The target was a microvilli-like protein from Phlebotomus sand flies, possibly a single domain of it. The site lay mainly on its C-terminal helices and tail, a surface of alanines and larger hydrophobic residues interspersed with charges.

Target sequence: MKLVAIFLILPLAFCESKNIEPIDLALPQAPAPRDLHQDLQDFADLIPTNQVIGIVLSYIITDREVQELYGYARSDEFKKLYERAITSEAVHDLVLLLESYNLPVIQTVNQIASLLSLPEYEPRNEDVINDLVKRPHQGVTGLVDDILRLLPREELIGLYVEKLLKSPEFRELHKNIASPVTARAAAKVIANQDVRRAYMELHRRGLNLFLISKQVVAYFLGMSM

Starting binder: DELEFFKREIKSLAKFLASAFVRLVAKLLEEDGNEEEVEILKEVADEFIELADIFFEALEEELDEIEDDDDDDFDDDDEEEEEEEEEE

Modelled complex:
């Protein structure tokens, strides 16, 4: 879940980086929450966003599984499921909790929803994946793998560890996410029937978030999966 | 059973993530051995393992309440069909 959100957080961190860092190497006092946005922006700056978008568009144009998933996610059938899920009390409570941690969840969700409403577009994206890939990968897992290969693995890991050590607000985010309150809120979301139904329809069409999360972690750790 | 699927997959993912943090710690020890980096990653891994235990306990509680009371399955199936016609 958190790891898959990396592809979804990028636009949010990009949108909220107006204020500049007020805090440097402060000893552990609870710093102002807006410093977390800069921490997230530092990660976002390492992601080659235009290349990632190009790969996504290439799969939407050429890959049958991704095409079917994209088409379903934009369908009226899925919009009804989505609306029932996001209006549930469980999802509302989790979203508010995460926003209280200064995660821009509402903005991220709305940006993703906006992308799914894009009109169909037919670019020639050979330029984007030009050096490539005669498509040894396919489907959603192939899409994820191609995106991961663009990411600067060692720089991202180094930045992650550095933030844990030197950014109290980033460390506090991890503690907040790992709290019992968060665990209980997440459990209520998973127990919600509308949420599970919406996810299972995407899962049946190739969006296996459990597998994708493992694929992402394995890539960053150099593990074979 | 859909619920059993979710329980199994989430548990598997949590164990995998905990193992991943342990492996990251092991790599740092082999390369540069920065004690602070190893310590913080161990702490984070322990926090996520504890989070998983709390999450599964909470999930079992939520699902037990559902099983005791319900059978809302056919409500969902029947109502969805045709209400909405509005759209453009």
């Amino acid at each position: 879940m958190k790891l898959v959100a990396i592809f979804l957080i990028l636009p949010l961190a990009f949108c909220e980086s107006k204020n500049i860092e007020p805090i440097d190497l402060a000893l552990p006092q609870a710093p102002a929450p807006r410093d977390l946005h800069q921490d997230l922006q530092d990660f976002a700056d390492l992601i080659p966003t235009n290349q990632v978008i190009g790969i996504v568009l290439s799969y939407i144009i050429t890959d049958r599984e991704v095409q079917e998933l994209y088409g379903y996610a934009r369908s009226d059938e899925f919009k009804k499921l989505y609306e029932r899920a996001i209006t549930s009390e469980a999802v509302h409570d989790l979203v508010l909790l995460l926003e209280s941690y200064n995660l821009p969840v509402i903005q991220t969700v709305n940006q993703i929803a906006s992308l799914l409403s894009l009109p169909e577009y037919e670019p020639r994206n050979e330029d984007v994946i030009n050096d490539l890939v005669k498509r040894p990968h396919q489907g959603v897992t192939g899409l994820v793998d191609d995106i991961l290969r663009l990411l600067p693995r060692e720089e991202l890991i180094g930045l992650y560890v550095e933030k844990l050590l030197k950014s109290p607000e980033f460390r506090e985010l991890h503690k907040n996410i790992a709290s019992p309150v968060t665990a209980r809120a997440a459990a209520k979301v998973i127990a919600n029937q509308d949420v599970r139904r919406a996810y299972m329809e995407l899962h049946r069409r190739g969006l296996n978030l459990f597998l994708i999360s493992k694929q992402v972690v394995a890539y960053f750790l150099g593990m074979s999966m | 059973d859909e619920l059993e699927f979710f329980k199994r997959e989430i548990k598997s993912l949590a164990k995998f993530l905990a193992s991943a943090f342990v492996r990251l710690v092991a790599k740092l020890l082999e390369e540069d051995g920065n004690e602070e980096e190893v310590e913080i990653l161990k702490e984070v891994a322990d926090e996520f393992i504890e989070l998983a235990d709390i999450f599964f306990e909470a999930l079992e509680e939520e699902l037990d309440e559902i099983e005791d009371d319900d059978d809302d399955d056919f409500d969902d199936d029947d109502e969805e069909e045709e209400e909405e016609e509005e759209e453009e």

All structures and outcomes here came from computation, and no affinity was measured.

The 88-residue binder used two helices. Helix 1 ran past target M200, F210 and K214 toward the tail, while helix 2 ran from target L165 past R171 to an alanine-rich patch spanning A178 to A191. Below, residues numbered above 88 are the target's, and the rest are the binder's unless marked. Each step was built on and compared with the baseline, the best design so far.

Step 1 was E9->Q + K27->L, both in helix 1; predicted classification: affinity-neutral. Q9 lay against F210 as the glutamate had, suggesting that this contact needed no charge. L27 met L221 more fully than the lysine did, but L17 lost V217. The starting design remained the baseline.

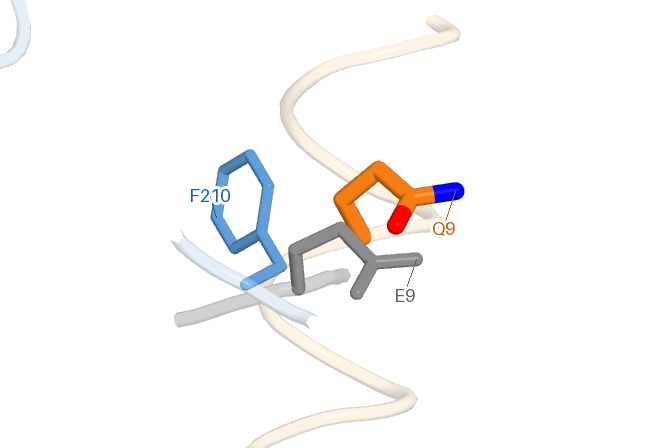
E9->Q beside target F210, with the old side chain in gray, the new one in orange and target residues in blue. Dashes in these pictures mark polar contacts in a single prediction; the discussion ignores those that don't recur across predictions.

In step 2, L41->M + L51->F in helix 2 was predicted to strengthen binding. The binder repositioned, and flexible M41 reached L164 and L165, where the leucine had met V161. F51 kept A178 and A183 and added T182, plausibly because small target side chains left room for a ring. Neither mutation could be credited alone, and both entered the baseline.

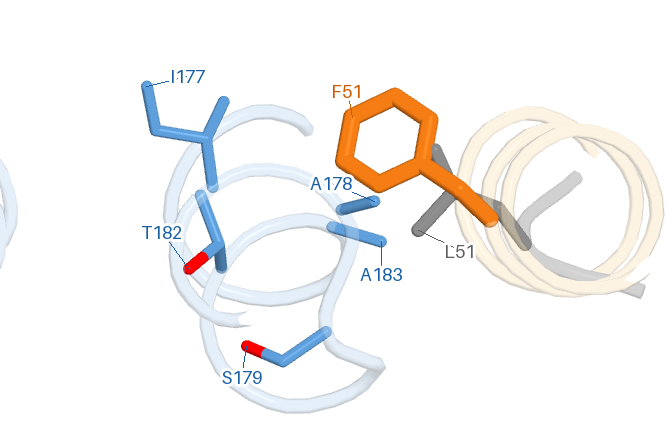
L51->F with target I177, A178, S179, T182 and A183.

Step 3, F16->L + F55->L, did not appreciably alter the predicted affinity. In helix 1, L16 kept K214 and V217 but fell short of M223. In helix 2, L55 kept A183, A186 and A187 but lost I190. The binder moved and E9 formed a salt bridge with K214, perhaps offsetting the shorter reach of the leucines. The baseline stayed.

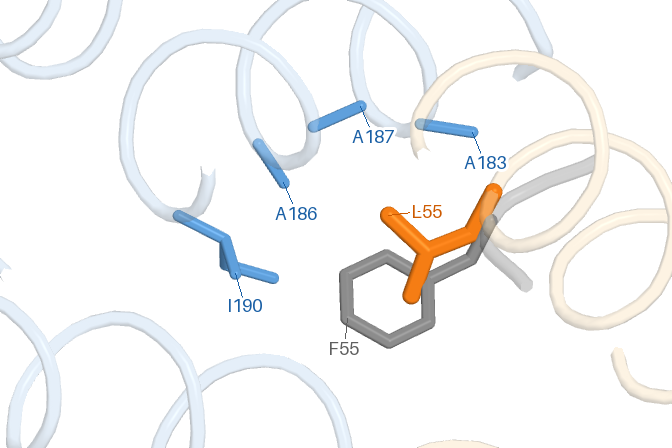
F55->L with target A183, A186, A187 and I190.

Step 4 evaluated E9->I + F51->L, and the computed call was strongly unfavorable. L51 gave up T182, and I9 no longer held F210. As the binder shifted, F6 and I10 also left F210, and E2 left M200. A short, branched side chain at 9 may have unseated this end of helix 1, though the pair did not isolate it. Both were dropped.

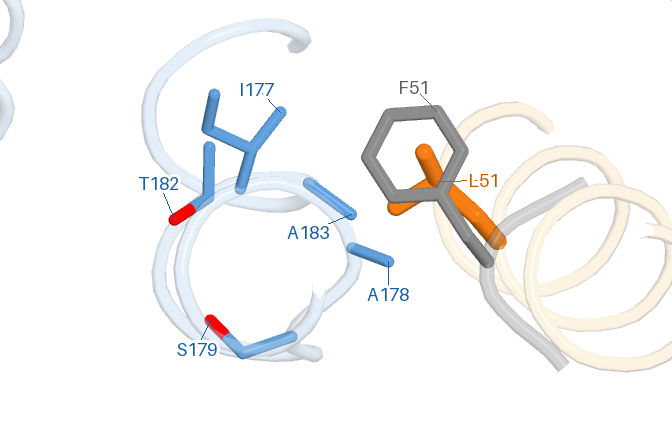
F51->L with target I177, A178, S179, T182 and A183.

Step 5 was L24->Y + F51->L; predicted classification: affinity-neutral. The larger Y24 in helix 1 retained L221 and reached I157, while L51 again lost T182. Either the tyrosine compensated or the ring at 51 mattered little by itself. Both readings pointed toward E9->I, or its combination with L51, as the trouble in step 4. The baseline was unchanged.

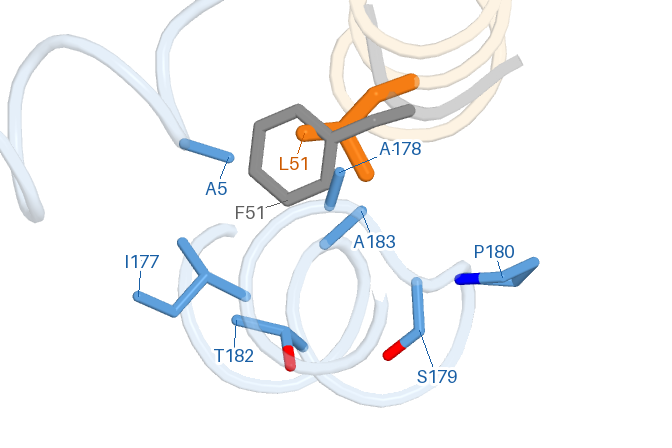
F51->L among target I177, A178, P180, T182 and A183.

In step 6, L13->V + F21->M in helix 1 was expected to leave binding about as it was. The smaller V13 traded the stem of K214 for the ring of F210, keeping a nonpolar partner. Position 21 made no lasting contact with the target as either residue. Neither mutation was kept.

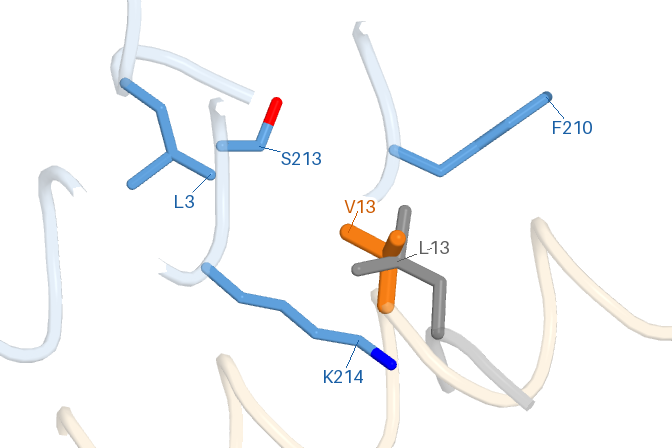
L13->V with target F210, S213 and K214.

Step 7, D32->S + M41->L, made little difference to the predicted affinity. Position 32 in helix 1 stayed clear of the target. The binder shifted, and L41 only grazed V161 where methionine had engaged L164 and L165. With step 5, this showed that either step 2 mutation could be reversed, alongside another change, at little modelled cost. The baseline kept M41.

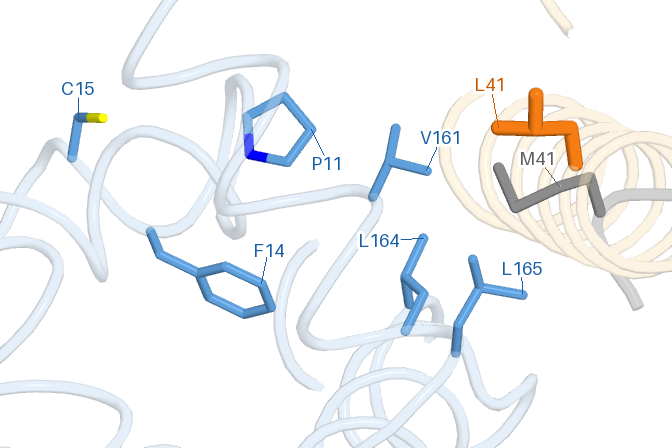
M41->L with target V161, L164 and L165.

For step 8, E2->L + G33->D, the computed call was neutral. At the start of helix 1, leucine rested on M200 just as the glutamate had, so a more hydrophobic side chain found no new partner. Position 33, in the loop between the helices, was off the interface before and after. The baseline held.

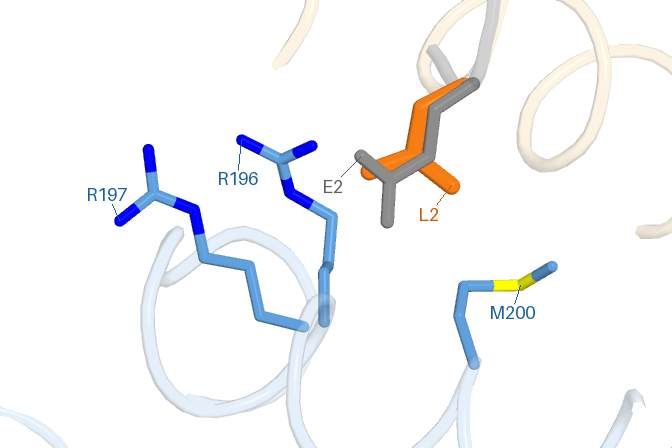
E2->L with target R196, R197 and M200.

Step 9 was F21->M + F55->S; predicted classification: affinity-neutral. M21 again stayed off the target. Serine only brushed A183 and A187, giving up the ring's broad cover of those residues, A186 and I190. The binder resettled, with E47 reaching K175 and F5 reaching F210, but the contacts did not fully explain why so large a deletion was tolerated. It was not carried forward.

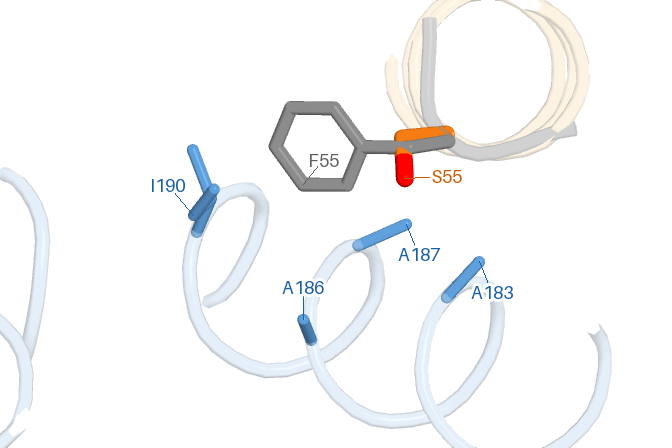
F55->S with target A183, A186, A187 and I190.

In step 10, L13->F + V44->L was predicted to weaken binding. F13 in helix 1 added F210 and S213 to its K214 contact, and L44 in helix 2 met L164 as valine had. However, the binder moved, and both E43 and E47 lost their salt bridges to R171. The extra bulk may have pushed those acids out of range. The pair was discarded.

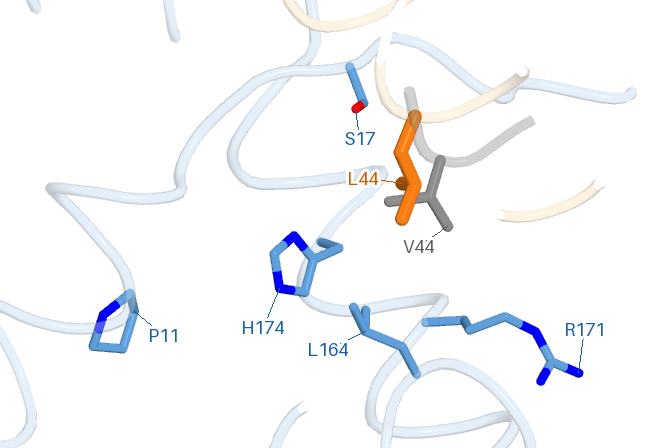
V44->L with target L164, R171 and H174.

Step 11, F5->W + E30->R in helix 1, left the predicted affinity essentially unaltered. The broader W5 kept M200 and H203 and added F210, while position 30 remained away from the target. With the binder's shift, K27 paired with E154, but A20 lost M223 and L59 lost A187. Gains and losses seemed to cancel, and the baseline stood.

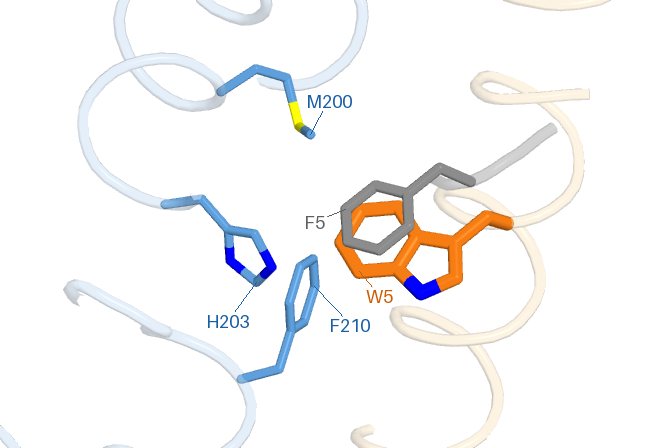
F5->W with target M200, H203 and F210.

Step 12 evaluated L24->P + V44->F, and the computed call was strongly unfavorable. Proline, which lacks the backbone NH that a helix needs, abandoned the leucine's contact with L221, and neighboring R23 lost M223. F44 added H174 to L164, but the binder shifted and both R171 salt bridges broke, as they had with L44. Distortion of helix 1 and crowding at 44 were both plausible causes. Neither mutation was retained.

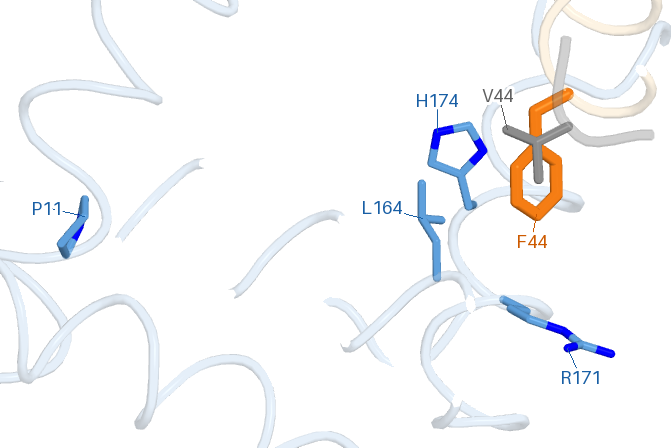
V44->F with target L164, R171 and H174.

Step 13 was A45->Y + F55->K in helix 2; predicted classification: strongly affinity-reducing. Position 45 made no stable target contact either way, and K55 kept only A183 of the ring's four partners. The binder was displaced, V44 left L164, and both R171 bridges were lost. Since serine had been tolerated at 55, losing the ring was an unlikely sole cause. A charge on the nonpolar patch, or the bulk of Y45, fitted better. The baseline stayed.

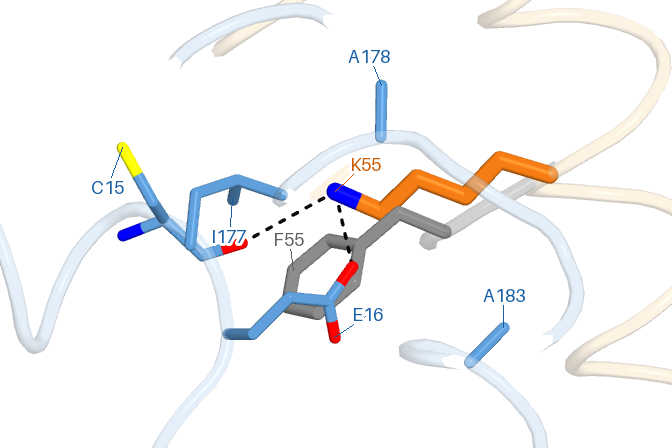
F55->K, with the old binder laid onto the new pose, near target I177, A178 and A183.

In step 14, F21->M + F48->V was expected to leave binding roughly as it was. M21 still had no target partner. In helix 2, V48 barely reached H174, which the phenylalanine had lain against, while I40 picked up L164 and R171. The ring at 48 appeared dispensable, but the baseline was not replaced.

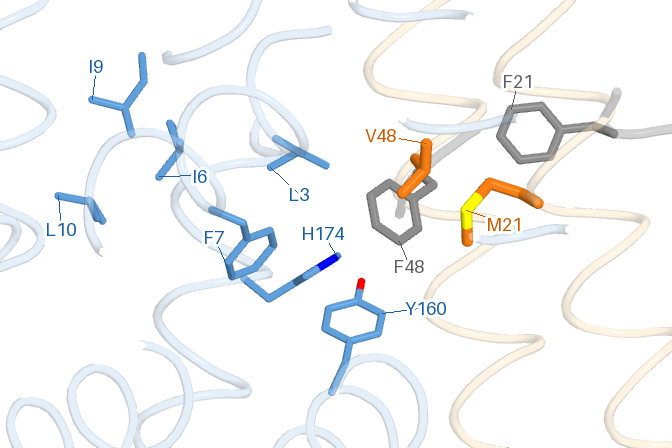
F48->V + F21->M with target residues including Y160 and H174.

Step 15, E37->D + L59->R in helix 2, sharply decreased the predicted affinity. D37 preserved the glutamate's contact with L165. R59 merely skimmed A187, whereas leucine had fitted against A187, I190 and A191. The arginine was the likelier cause, since this nonpolar patch offered no partner for its charge and was flanked by basic R184 and K188. Both were dropped.

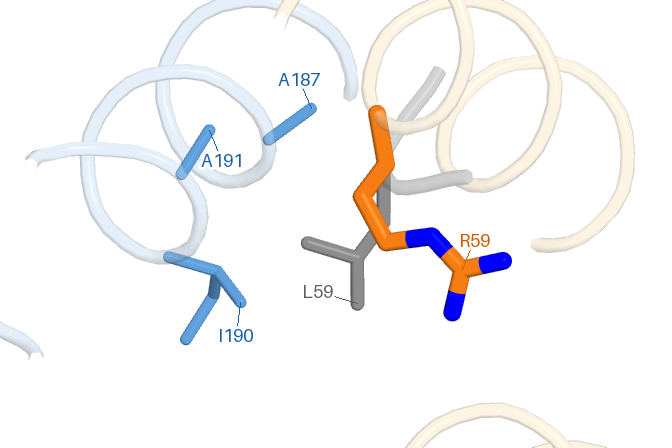
L59->R with target A187, I190 and A191.

For step 16, F16->Y + L17->V in helix 1, the computed call was favorable. Y16 kept the ring's contacts with K214, V217 and M223, extended to S224 and M225, and hydrogen-bonded to the S224 backbone. Tyrosine's hydroxyl suits a tail whose backbone groups are free to pair. V17 nearly let go of V217, which leucine had held, and the binder shifted, bringing I10 onto I190. The tyrosine was the more evident contributor, though it was not tested alone. Both mutations joined the baseline.

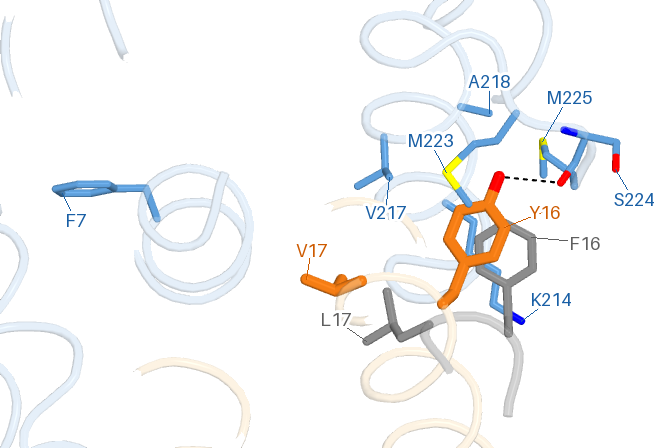
F16->Y + L17->V with target K214, V217, A218, M223, S224 and M225.

Step 17 was F5->L + E43->Q; predicted classification: affinity-reducing. In helix 1, L5 lost the ring's hold on M200, H203 and F210, and nearby E2 lost a salt bridge to R196. In helix 2, uncharged Q43 made a hydrogen bond to R171 in place of a salt bridge. Either mutation could have accounted for the decline, and neither was kept.

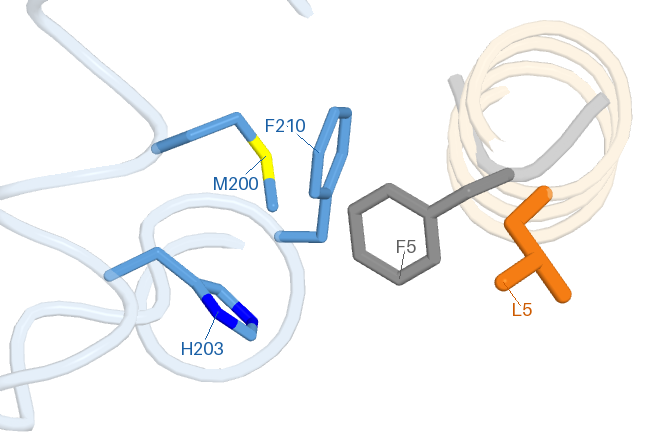
F5->L with target M200, H203 and F210.

In step 18, R23->G + I40->Y was predicted to weaken binding greatly. Y40 in helix 2 met L164 and R171, as isoleucine had. In helix 1, R23 had lain along L221 and M223 and hydrogen-bonded to the backbone of L221 and G222. Glycine, also a poor helix former, did none of this, and Y16 lost S224 and M225 along with its hydrogen bond. This suggested that R23 helped hold the tail in place for Y16. The pair was discarded.

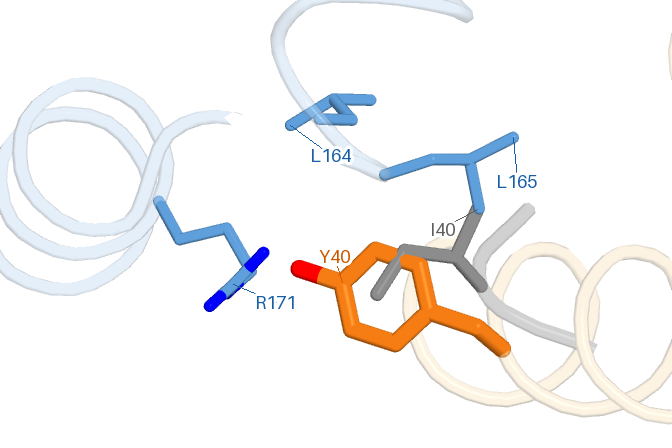
I40->Y with target L164, L165 and R171.

The best design was the one from step 16, carrying L41->M + L51->F + F16->Y + L17->V. It was predicted to bind far better than the starting design, with a confidently modelled interface.

Final binder: DELEFFKREIKSLAKYVASAFVRLVAKLLEEDGNEEEVEIMKEVADEFIEFADIFFEALEEELDEIEDDDDDDFDDDDEEEEEEEEEE

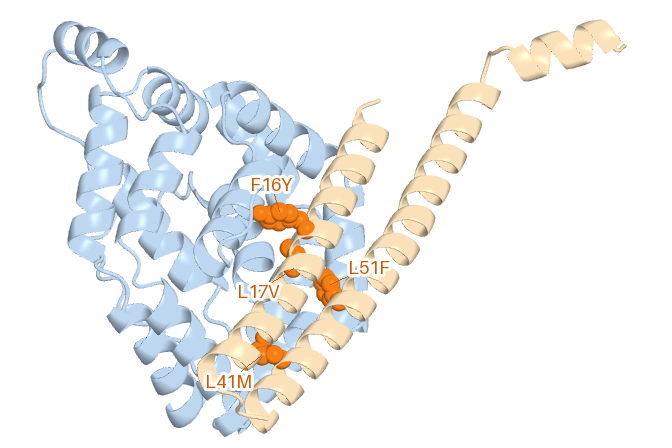
The final complex, with the target in pale blue, the binder in pale orange and side chains that differ from the start as orange spheres.

Because mutations came in pairs, preferences at single positions remained inferences. On helix 1, the predictions favored an aromatic residue at 5 against M200 and H203, with F6, I10 and a glutamate or glutamine at 9 around F210. At the target's tail they favored tyrosine at 16 and arginine at 23, which combined nonpolar contact with hydrogen bonds to the backbone.

On helix 2, they favored acids at 43 and 47 for R171, a compact valine at 44, and leucine at 59 against I190 and A191. M41 near L164 and F51 over A178, T182 and A183 helped as a pair, while 48 and 55 tolerated smaller uncharged residues. The predictions argued against positive charge at 55 or 59, added bulk at 44, isoleucine at 9, and glycine or proline at 23 or 24. Extra contacts did not rescue designs that lost the R171 salt bridges or their grip on the tail.